User: The target is a phage baseplate plug family protein from Desulfovibrio, possibly a single domain of it: MLELPLEATVNQEFLVTLGEQDCTVALYQRGAGMYLDLRVGGVTVCQGAICQPGIGIIQAATDTFEGQLYMLDERSRPDQQQAPQWTGLGTRWRLYWLTPEEVDEVETANFEAALNG
The starting binder is a nanobody, numbered sequentially along its chain: QVQLVESGGGLVQAGGSLRLSCAASGYTSSVRVYGWFRQAPGKEREGVAAMFVRTGVTLYADSVKGRFTISRDKGKNTVYLQMDSLKPEDTATYYCAARTNYDLFGSFTHWGQGTQVTVSS

Computed backbone of the complex, before any changes:
């Protein structure tokens, strides 16, 4: 699991290497919504994907990008996650890359707790 | 869009066995997790078992561990719940469920209509 460092700004674009994937990430707020664009080696994976807290940003199946991106509200409990605002990027709201294995591990733990909690 | 149809419910004596089936159709390649849930009259719906499609990992509620087994036939797009050593407290409507999204904290996204299991003493 890798945190992508963010600035508290309405619009940003940066290069980041995720595993062996050279990515261009754009993150921007328009109105109440936070959106993400992702390119891997110049290939567009998504544009205008809504960043809902705890929900994988990459919604469509793709062979071009391995893993998943999550925006998490670090201040709130899992059942009280709030939508991201640019003023809290990098502090309250953080962006993570998870490998497919890491996604499964997190979801397994969450389902096991829910089944037996 | 995924559709789920359960079958195999019925009346069985305590100590008996039943095998529930869940036929999945539509865009089944999008399913990441299959689950079985149950709801008895006057109680909240509770999880029984889950299977992660990518890894084959299975999870069970403590109340059914060692008695129930979730399995899947990829060729038939069918998920099963084998229920052995049944008890009257297993009496409930059983639901097949599927999850197609990446919500780390969320619930299942698609549900079947349910099938009744009644265990008599």
């Amino acid at each position: 699991m890798l945190e992508l460092p963010l600035e508290a700004t309405v619009n940003q674009e940066f290069l980041v290497t995720l595993g062996e994937q050279d990515c261009t990430v754009a993150l921007y707020q328009r109105g109440a919504g936070m959106y993400l664009d992702l390119r891997v080696g110049g290939v567009t994976v998504c544009q205008g994907a809504i960043c809902q807290p705890g929900i994988g940003i990459i919604q469509a199946a793709t062979d071009t990008f391995e893993g998943q991106l999550y925006m998490l509200d670090e201040r709130s409990r899992p059942d009280q996650q709030q939508a991201p605002q640019w003023t809290g990027l990098g502090t309250r709201w953080r962006l993570y890359w998870l490998t497919p294995e890491e996604v499964d591990e997190v979801e397994t733990a969450n389902f096991e707790a829910a089944l037996n909690g | 869009q995924v559709q789920l149809v359960e079958s195999g419910g019925g009346l069985v004596q305590a100590g008996g066995s039943l095998r529930l089936s869940c036929a999945a159709s539509g865009y089944t390649s999008s399913v990441r997790v299959y689950g079985w849930f149950r709801q008895a009259p006057g109680k909240e719906r509770e999880g029984v078992a889950a299977m992660f499609v990518r890894t084959g990992v299975t999870l069970y509620a403590d109340s059914v561990k060692g008695r129930f087994t979730i399995s899947r036939d990829k060729g038939k797009n069918t998920v099963y719940l084998q229920m052995d050593s049944l008890k009257p407290e297993d009496t409930a409507t059983y639901y097949c469920a599927a999850r197609t999204n990446y919500d780390l904290f969320g619930s299942f996204t698609h549900w079947g209509q349910g099938t009744q299991v009644t265990v008599s003493s």
Where does it sit?

Expert: It lies against the target's helical stretch from P100 to L115, while its CDR3 reaches the strand residues Q68, Y70 and L72 and the loop at G54 to G56. Every structure and effect here is computed, with no experimental confirmation.

User: Does predicted binding survive Y102V with F105K intact?

Expert: No, it weakens greatly, and no reliable pose emerges. In the starting CDR3, Y102 packs on target Q68 and Y70, and F105 on target G54, L72, P78 and Q81. Trading these rings for a small valine and a charged lysine probably removes nonpolar packing, though their shares are unknown. The start remains the incumbent, the best design so far.

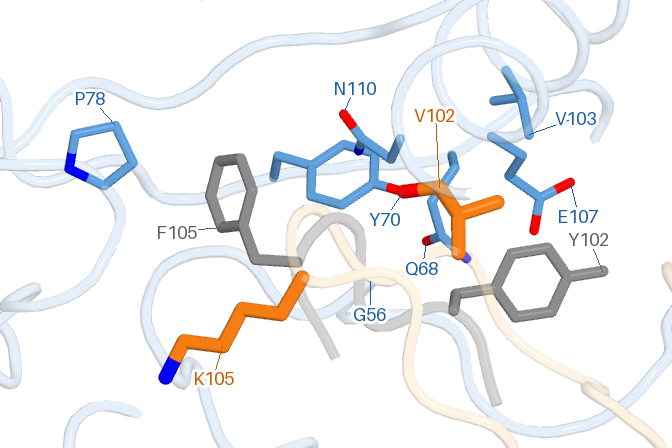
Y102V and F105K near target Q68, Y70 and P78, with old side chains gray, new ones orange and target residues blue. Throughout, dashed lines are the polar contacts of just the one model drawn; only those that persist from model to model count as bonds in the text.

User: Is T55I with Y102M predicted to be a stronger binder, a weaker binder, or no change?

Expert: A weaker binder. In CDR2, isoleucine 55 packs on target D104, which threonine only grazed. Methionine 102 keeps the backbone hydrogen bond to target Y70, but loses the packing on it and the backbone bond to target G56. A flexible chain may brace this loop less well than a ring.

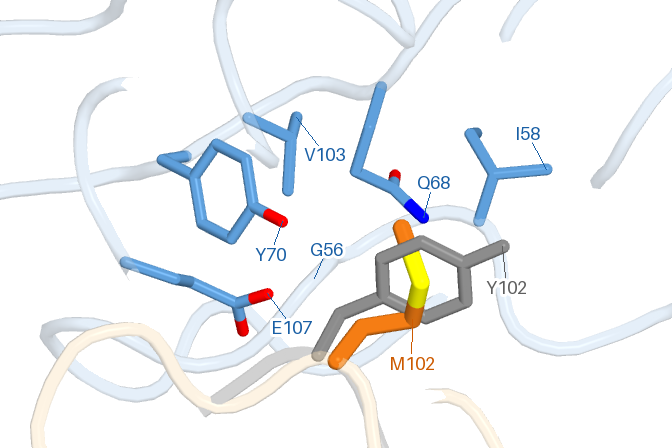
Y102M beside target G56, Q68 and Y70.

User: Up, down or flat: how does V33P with F52I affect predicted binding?

Expert: Down. Proline 33 in CDR1 still meets target F111, as valine did. Isoleucine 52 in CDR2 also reaches it, but gives up the phenylalanine's contacts with target E107 and T108. Thinner coverage of the helix may outweigh the packing CDR3 gains elsewhere.

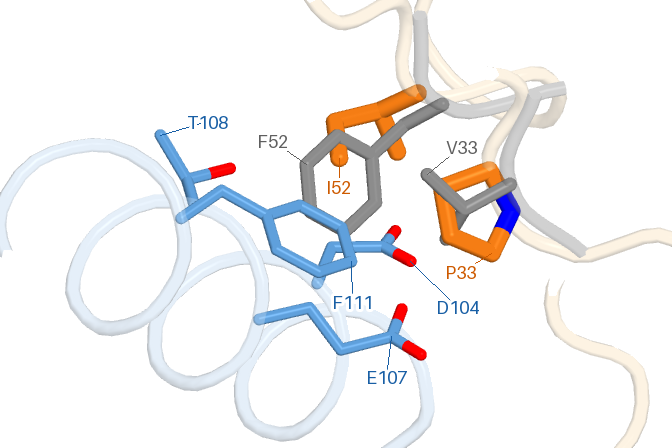
V33P and F52I facing target E107, T108 and F111.

User: Is binding expected to survive R32A with G106S?

Expert: No, it falls steeply, with no dependable pose. Alanine cannot make the salt bridge from binder R32 to target E107. Binder G106 only brushes target F111, but glycine may allow a CDR3 turn that serine resists. Either substitution could be responsible.

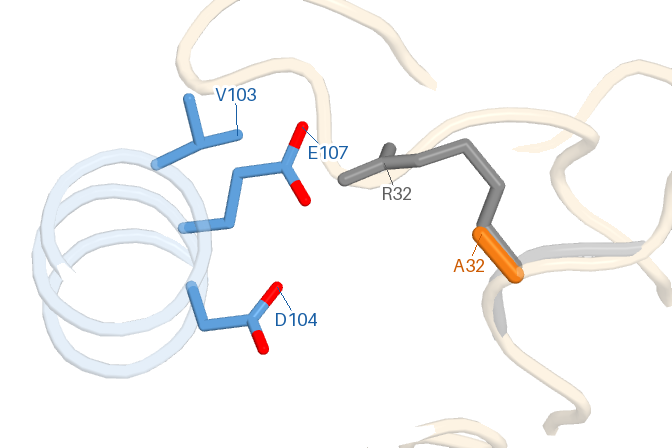
R32A, laid onto the earlier design's pose, near target D104 and E107.

User: Which bin does the prediction give G106D with F108Y: stronger, weaker or unchanged?

Expert: Much weaker, again without a trustworthy pose. Binder F108 packs on target F111, with G106 close by. Adding a charge and a hydroxyl beside that nonpolar ring may be costly, as may losing the glycine.

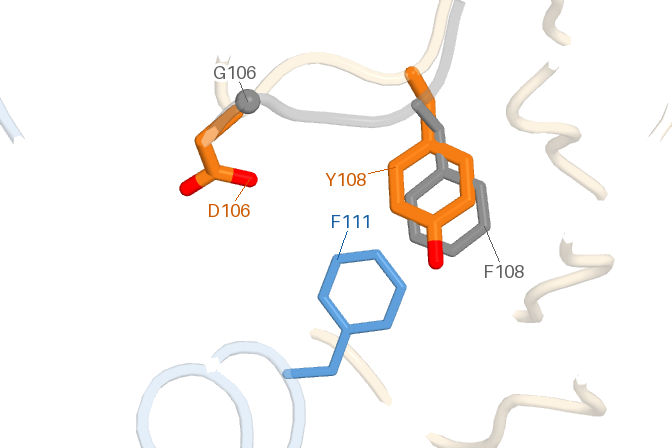
G106D and F108Y, laid onto the earlier design's pose, beside target F111.

User: Do R54G, L59I and Y102L send modelled binding up, down or leave it flat?

Expert: Far down, and the complex cannot be placed with confidence. Glycine removes binder R54's salt bridges to target E101 and D104. Isoleucine reshapes a side chain lying on target T108, F111 and E112, and leucine removes the ring against target Y70. The blame cannot be divided.

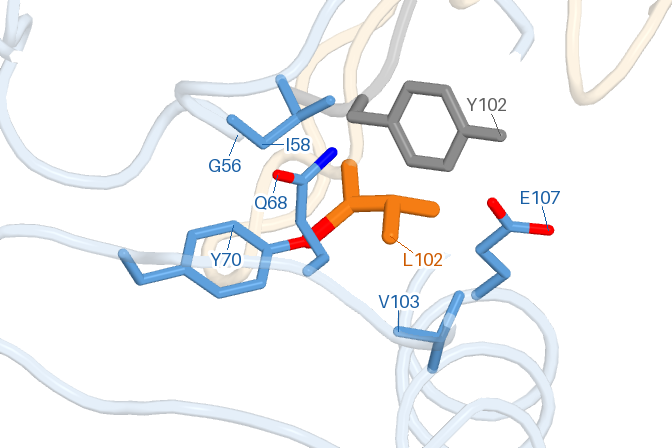
Y102L near target G56, Q68 and Y70.

User: Does predicted binding come through D103Y with L104I intact?

Expert: No, it weakens sharply, and the contacts do not explain why. Tyrosine 103 keeps the aspartate's packing on target I55 and adds target G54. Isoleucine 104 keeps the leucine's backbone bonds to target G54 and N110 and its packing on target Y70 and V106.

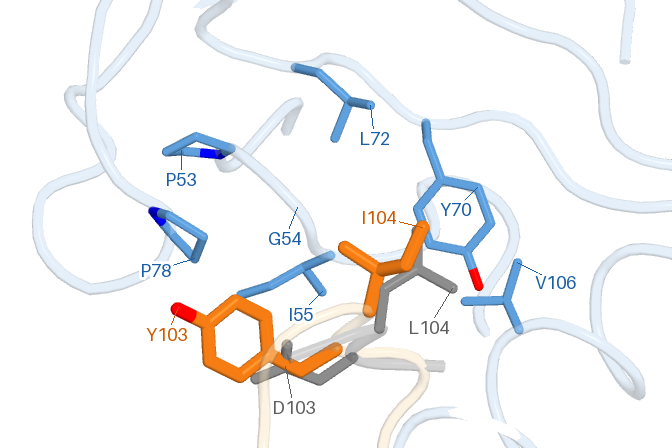
D103Y and L104I among target G54, I55, Y70 and V106.

User: Sort F52H, R99I and L104I together: predicted stronger, weaker or no change?

Expert: Stronger, and this becomes the incumbent. Histidine 52 retains a ring against target F111, reaches target D104 and hydrogen-bonds to target E107, which seems to suit a surface both aromatic and acidic. Isoleucine 99 in CDR3 gives up the arginine's salt bridge to that glutamate. Isoleucine 104 shifts its packing from target V106 to G54 and L72. No substitution earns sole credit, but L104I's presence here casts suspicion on D103Y in the previous design.

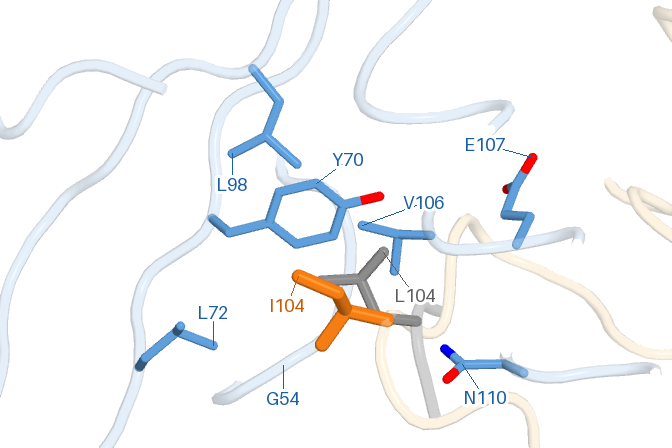
L104I among target G54, Y70, L72 and V106.

User: From there, is V57T with I99S computed to go up, down or stay flat?

Expert: Up, so both carry into a new incumbent. Serine 99 packs on target F111, which isoleucine hardly reached, and binder F108 regains its contact with that ring, although binder A50 and H52 lose theirs. Threonine 57 in CDR2 is as peripheral as the valine was. A small residue at 99 may let CDR3 settle closer.

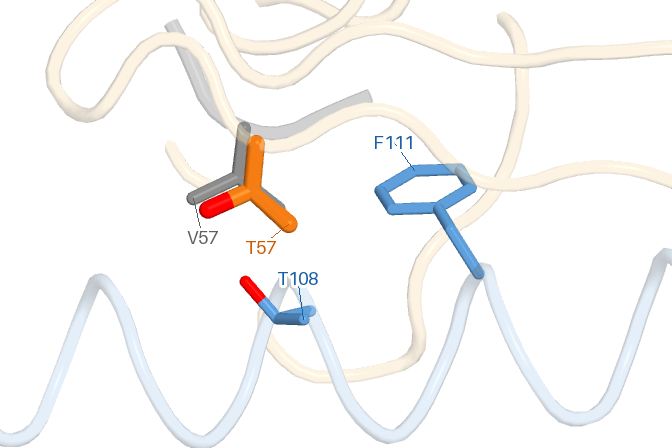
V57T near target T108 and F111.

User: Does binding hold up in the prediction for S99T with F105L?

Expert: No, it weakens. Threonine 99 has no stable contact where serine met target F111. Leucine 105 keeps target G54 and Q81 but loses P78. Branching at 99 and shorter reach at 105 are both plausible costs.

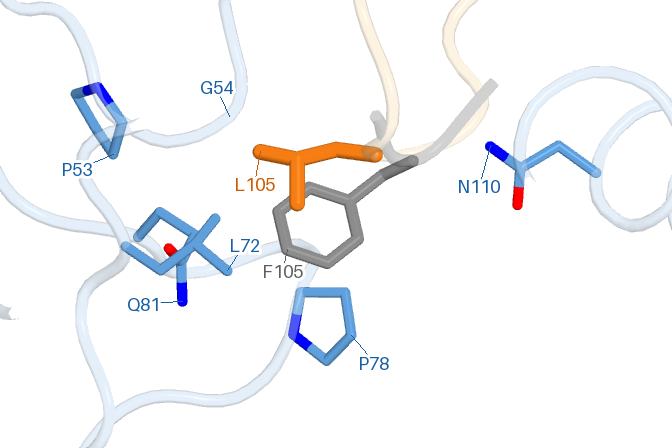
F105L near target G54, P78 and Q81.

User: Stronger, weaker or unchanged: what is expected of V33G with S107I?

Expert: Stronger, and both join the incumbent. Glycine 33 largely gives up the valine's contact with target F111, while position 107 in CDR3 goes from skimming that ring to skimming target P78. The benefit may be indirect: binder H52 returns to target F111 while losing packing on E107, and binder F108 extends to target A114.

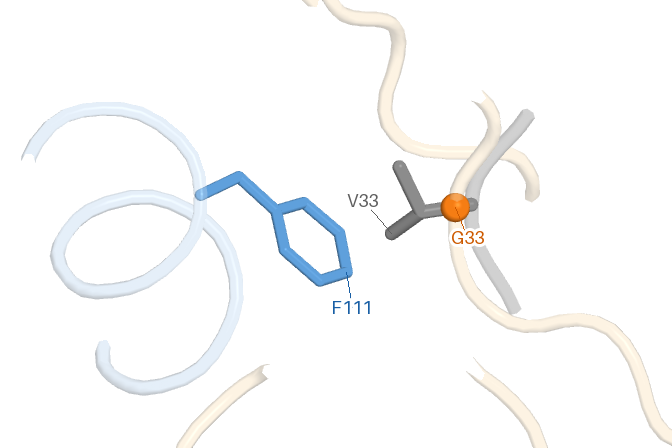
V33G beside target F111.

User: Up, down or flat for predicted binding with L59N, I104Y and G106F?

Expert: Far down, despite added contacts. Asparagine 59 swaps target T108 for L115, tyrosine 104 additionally reaches target M1 and L72, and phenylalanine 106 lies on target E107, N110 and F111. Meanwhile binder S99, Y102 and F105 each lose some packing, suggesting that the bulky rings push CDR3 out of place.

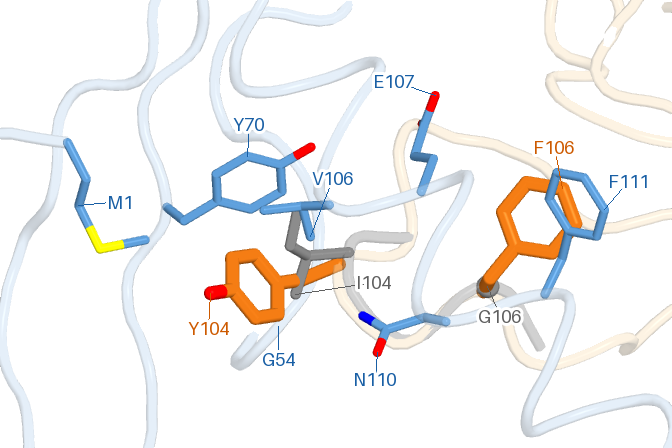
I104Y and G106F among target M1, Y70, N110 and F111.

User: Does modelled binding survive R54K, D103S and F108H?

Expert: No, it drops a long way. Lysine 54 loses the arginine's salt bridges to target E101 and D104, and histidine 108 loses the packing on target F111 and A114. Serine 103 exchanges contact with target I55 for a hydrogen bond to the backbone of G54. Binder R32 also loses its bridge to target D104, so the hold on the helix appears to loosen at both ends.

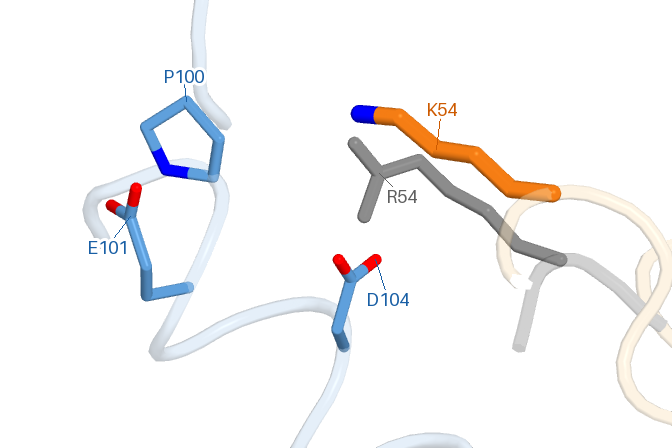
R54K near target P100, E101 and D104.

User: Into which predicted bin do F105Y, I107V and F108D fall: stronger, weaker or no change?

Expert: Weaker. Tyrosine 105 keeps most of the phenylalanine's contacts but misses target L72. Aspartate 108, a poor match for nonpolar surface, leaves target F111 and A114. Valine 107 moves onto both, apparently without making up the loss.

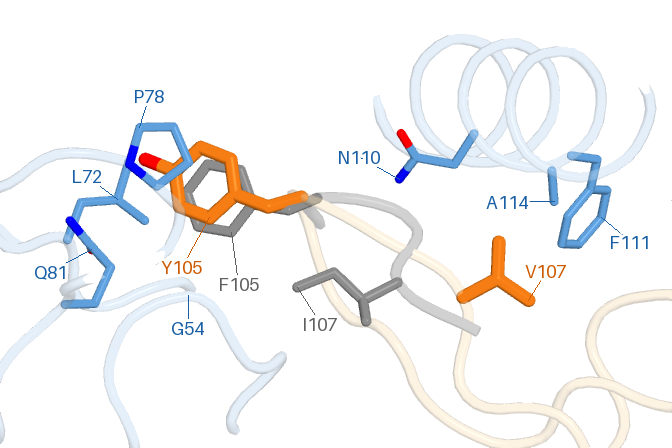
F105Y and I107V near target L72, P78, F111 and A114.

User: Is predicted binding up, down or flat with A50V, R54K and F108S?

Expert: Far down. Valine 50 in CDR2 adds target F111 to the alanine's contact with L115, but serine 108 abandons F111 and A114, and binder L59 slips off target T108 and F111. Lysine 54 bridges to target D104 but not E101. Arginine's broader charged group may be better at spanning both acids.

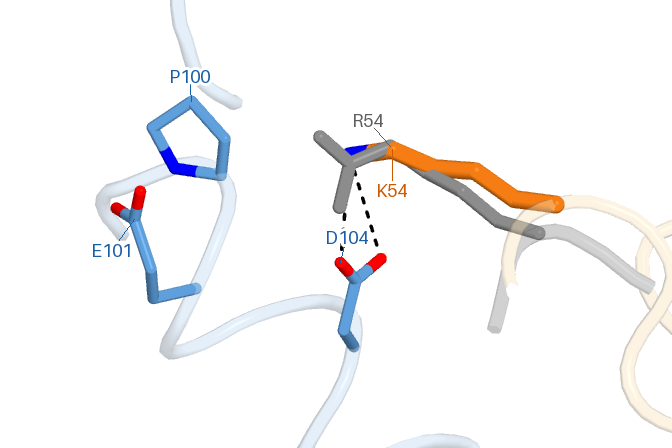
R54K beside target E101 and D104.

User: Is binding predicted to survive I104L with F105Y intact?

Expert: Yes, essentially unchanged, so the incumbent stays. Leucine 104 keeps the backbone bonds but loses target V106, and tyrosine 105 matches the phenylalanine's contacts. This tolerance suggests that the earlier loss involving F105Y owes more to its companion substitutions.

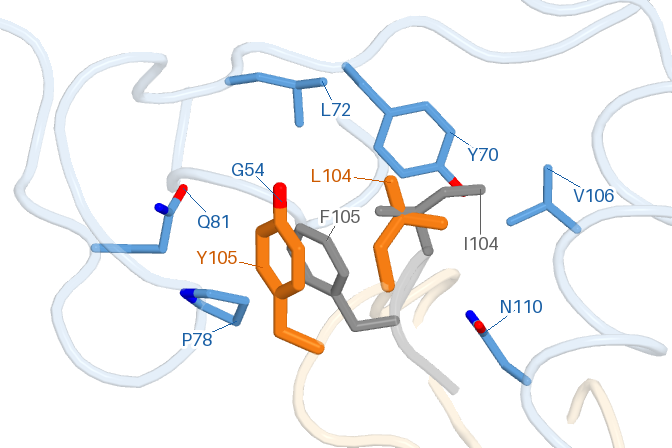
I104L and F105Y among target G54, Y70, L72 and P78.

User: Which design is best overall?

Expert: The one carrying V33G, F52H, V57T, R99S, L104I and S107I, which has a confidently modelled interface and is predicted to bind far better than the start: QVQLVESGGGLVQAGGSLRLSCAASGYTSSVRGYGWFRQAPGKEREGVAAMHVRTGTTLYADSVKGRFTISRDKGKNTVYLQMDSLKPEDTATYYCAASTNYDIFGIFTHWGQGTQVTVSS

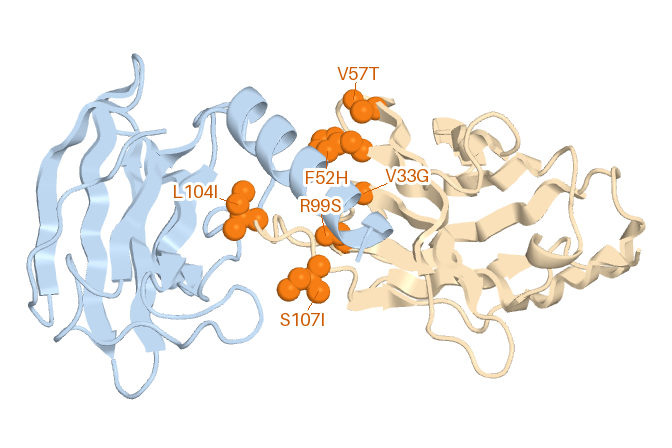
The final complex, target pale blue and binder pale orange, with side chains that differ from the start as orange spheres.

User: What does this target want from a binder?

Expert: The predictions favor meeting its acidic helix with binder R32 against target D104 and E107, R54 against E101 and D104, and a polar ring, H52, hydrogen-bonding to E107. Around target F111 they favor nonpolar packing from binder L59 and F108, with small residues at 33 and 99.

In CDR3 they favor tyrosine at 102 against target Q68 and Y70, isoleucine or leucine at 104, and phenylalanine or tyrosine at 105 against target L72, P78 and Q81. Backbone bonds to target G54, G56 and N110 hold this loop in the modelled complex.

They disfavor replacing binder R32, R54, Y102 or G106, putting large rings at 103 or 104, and making 108 polar. Because substitutions always come in combination here, each positional preference remains an inference.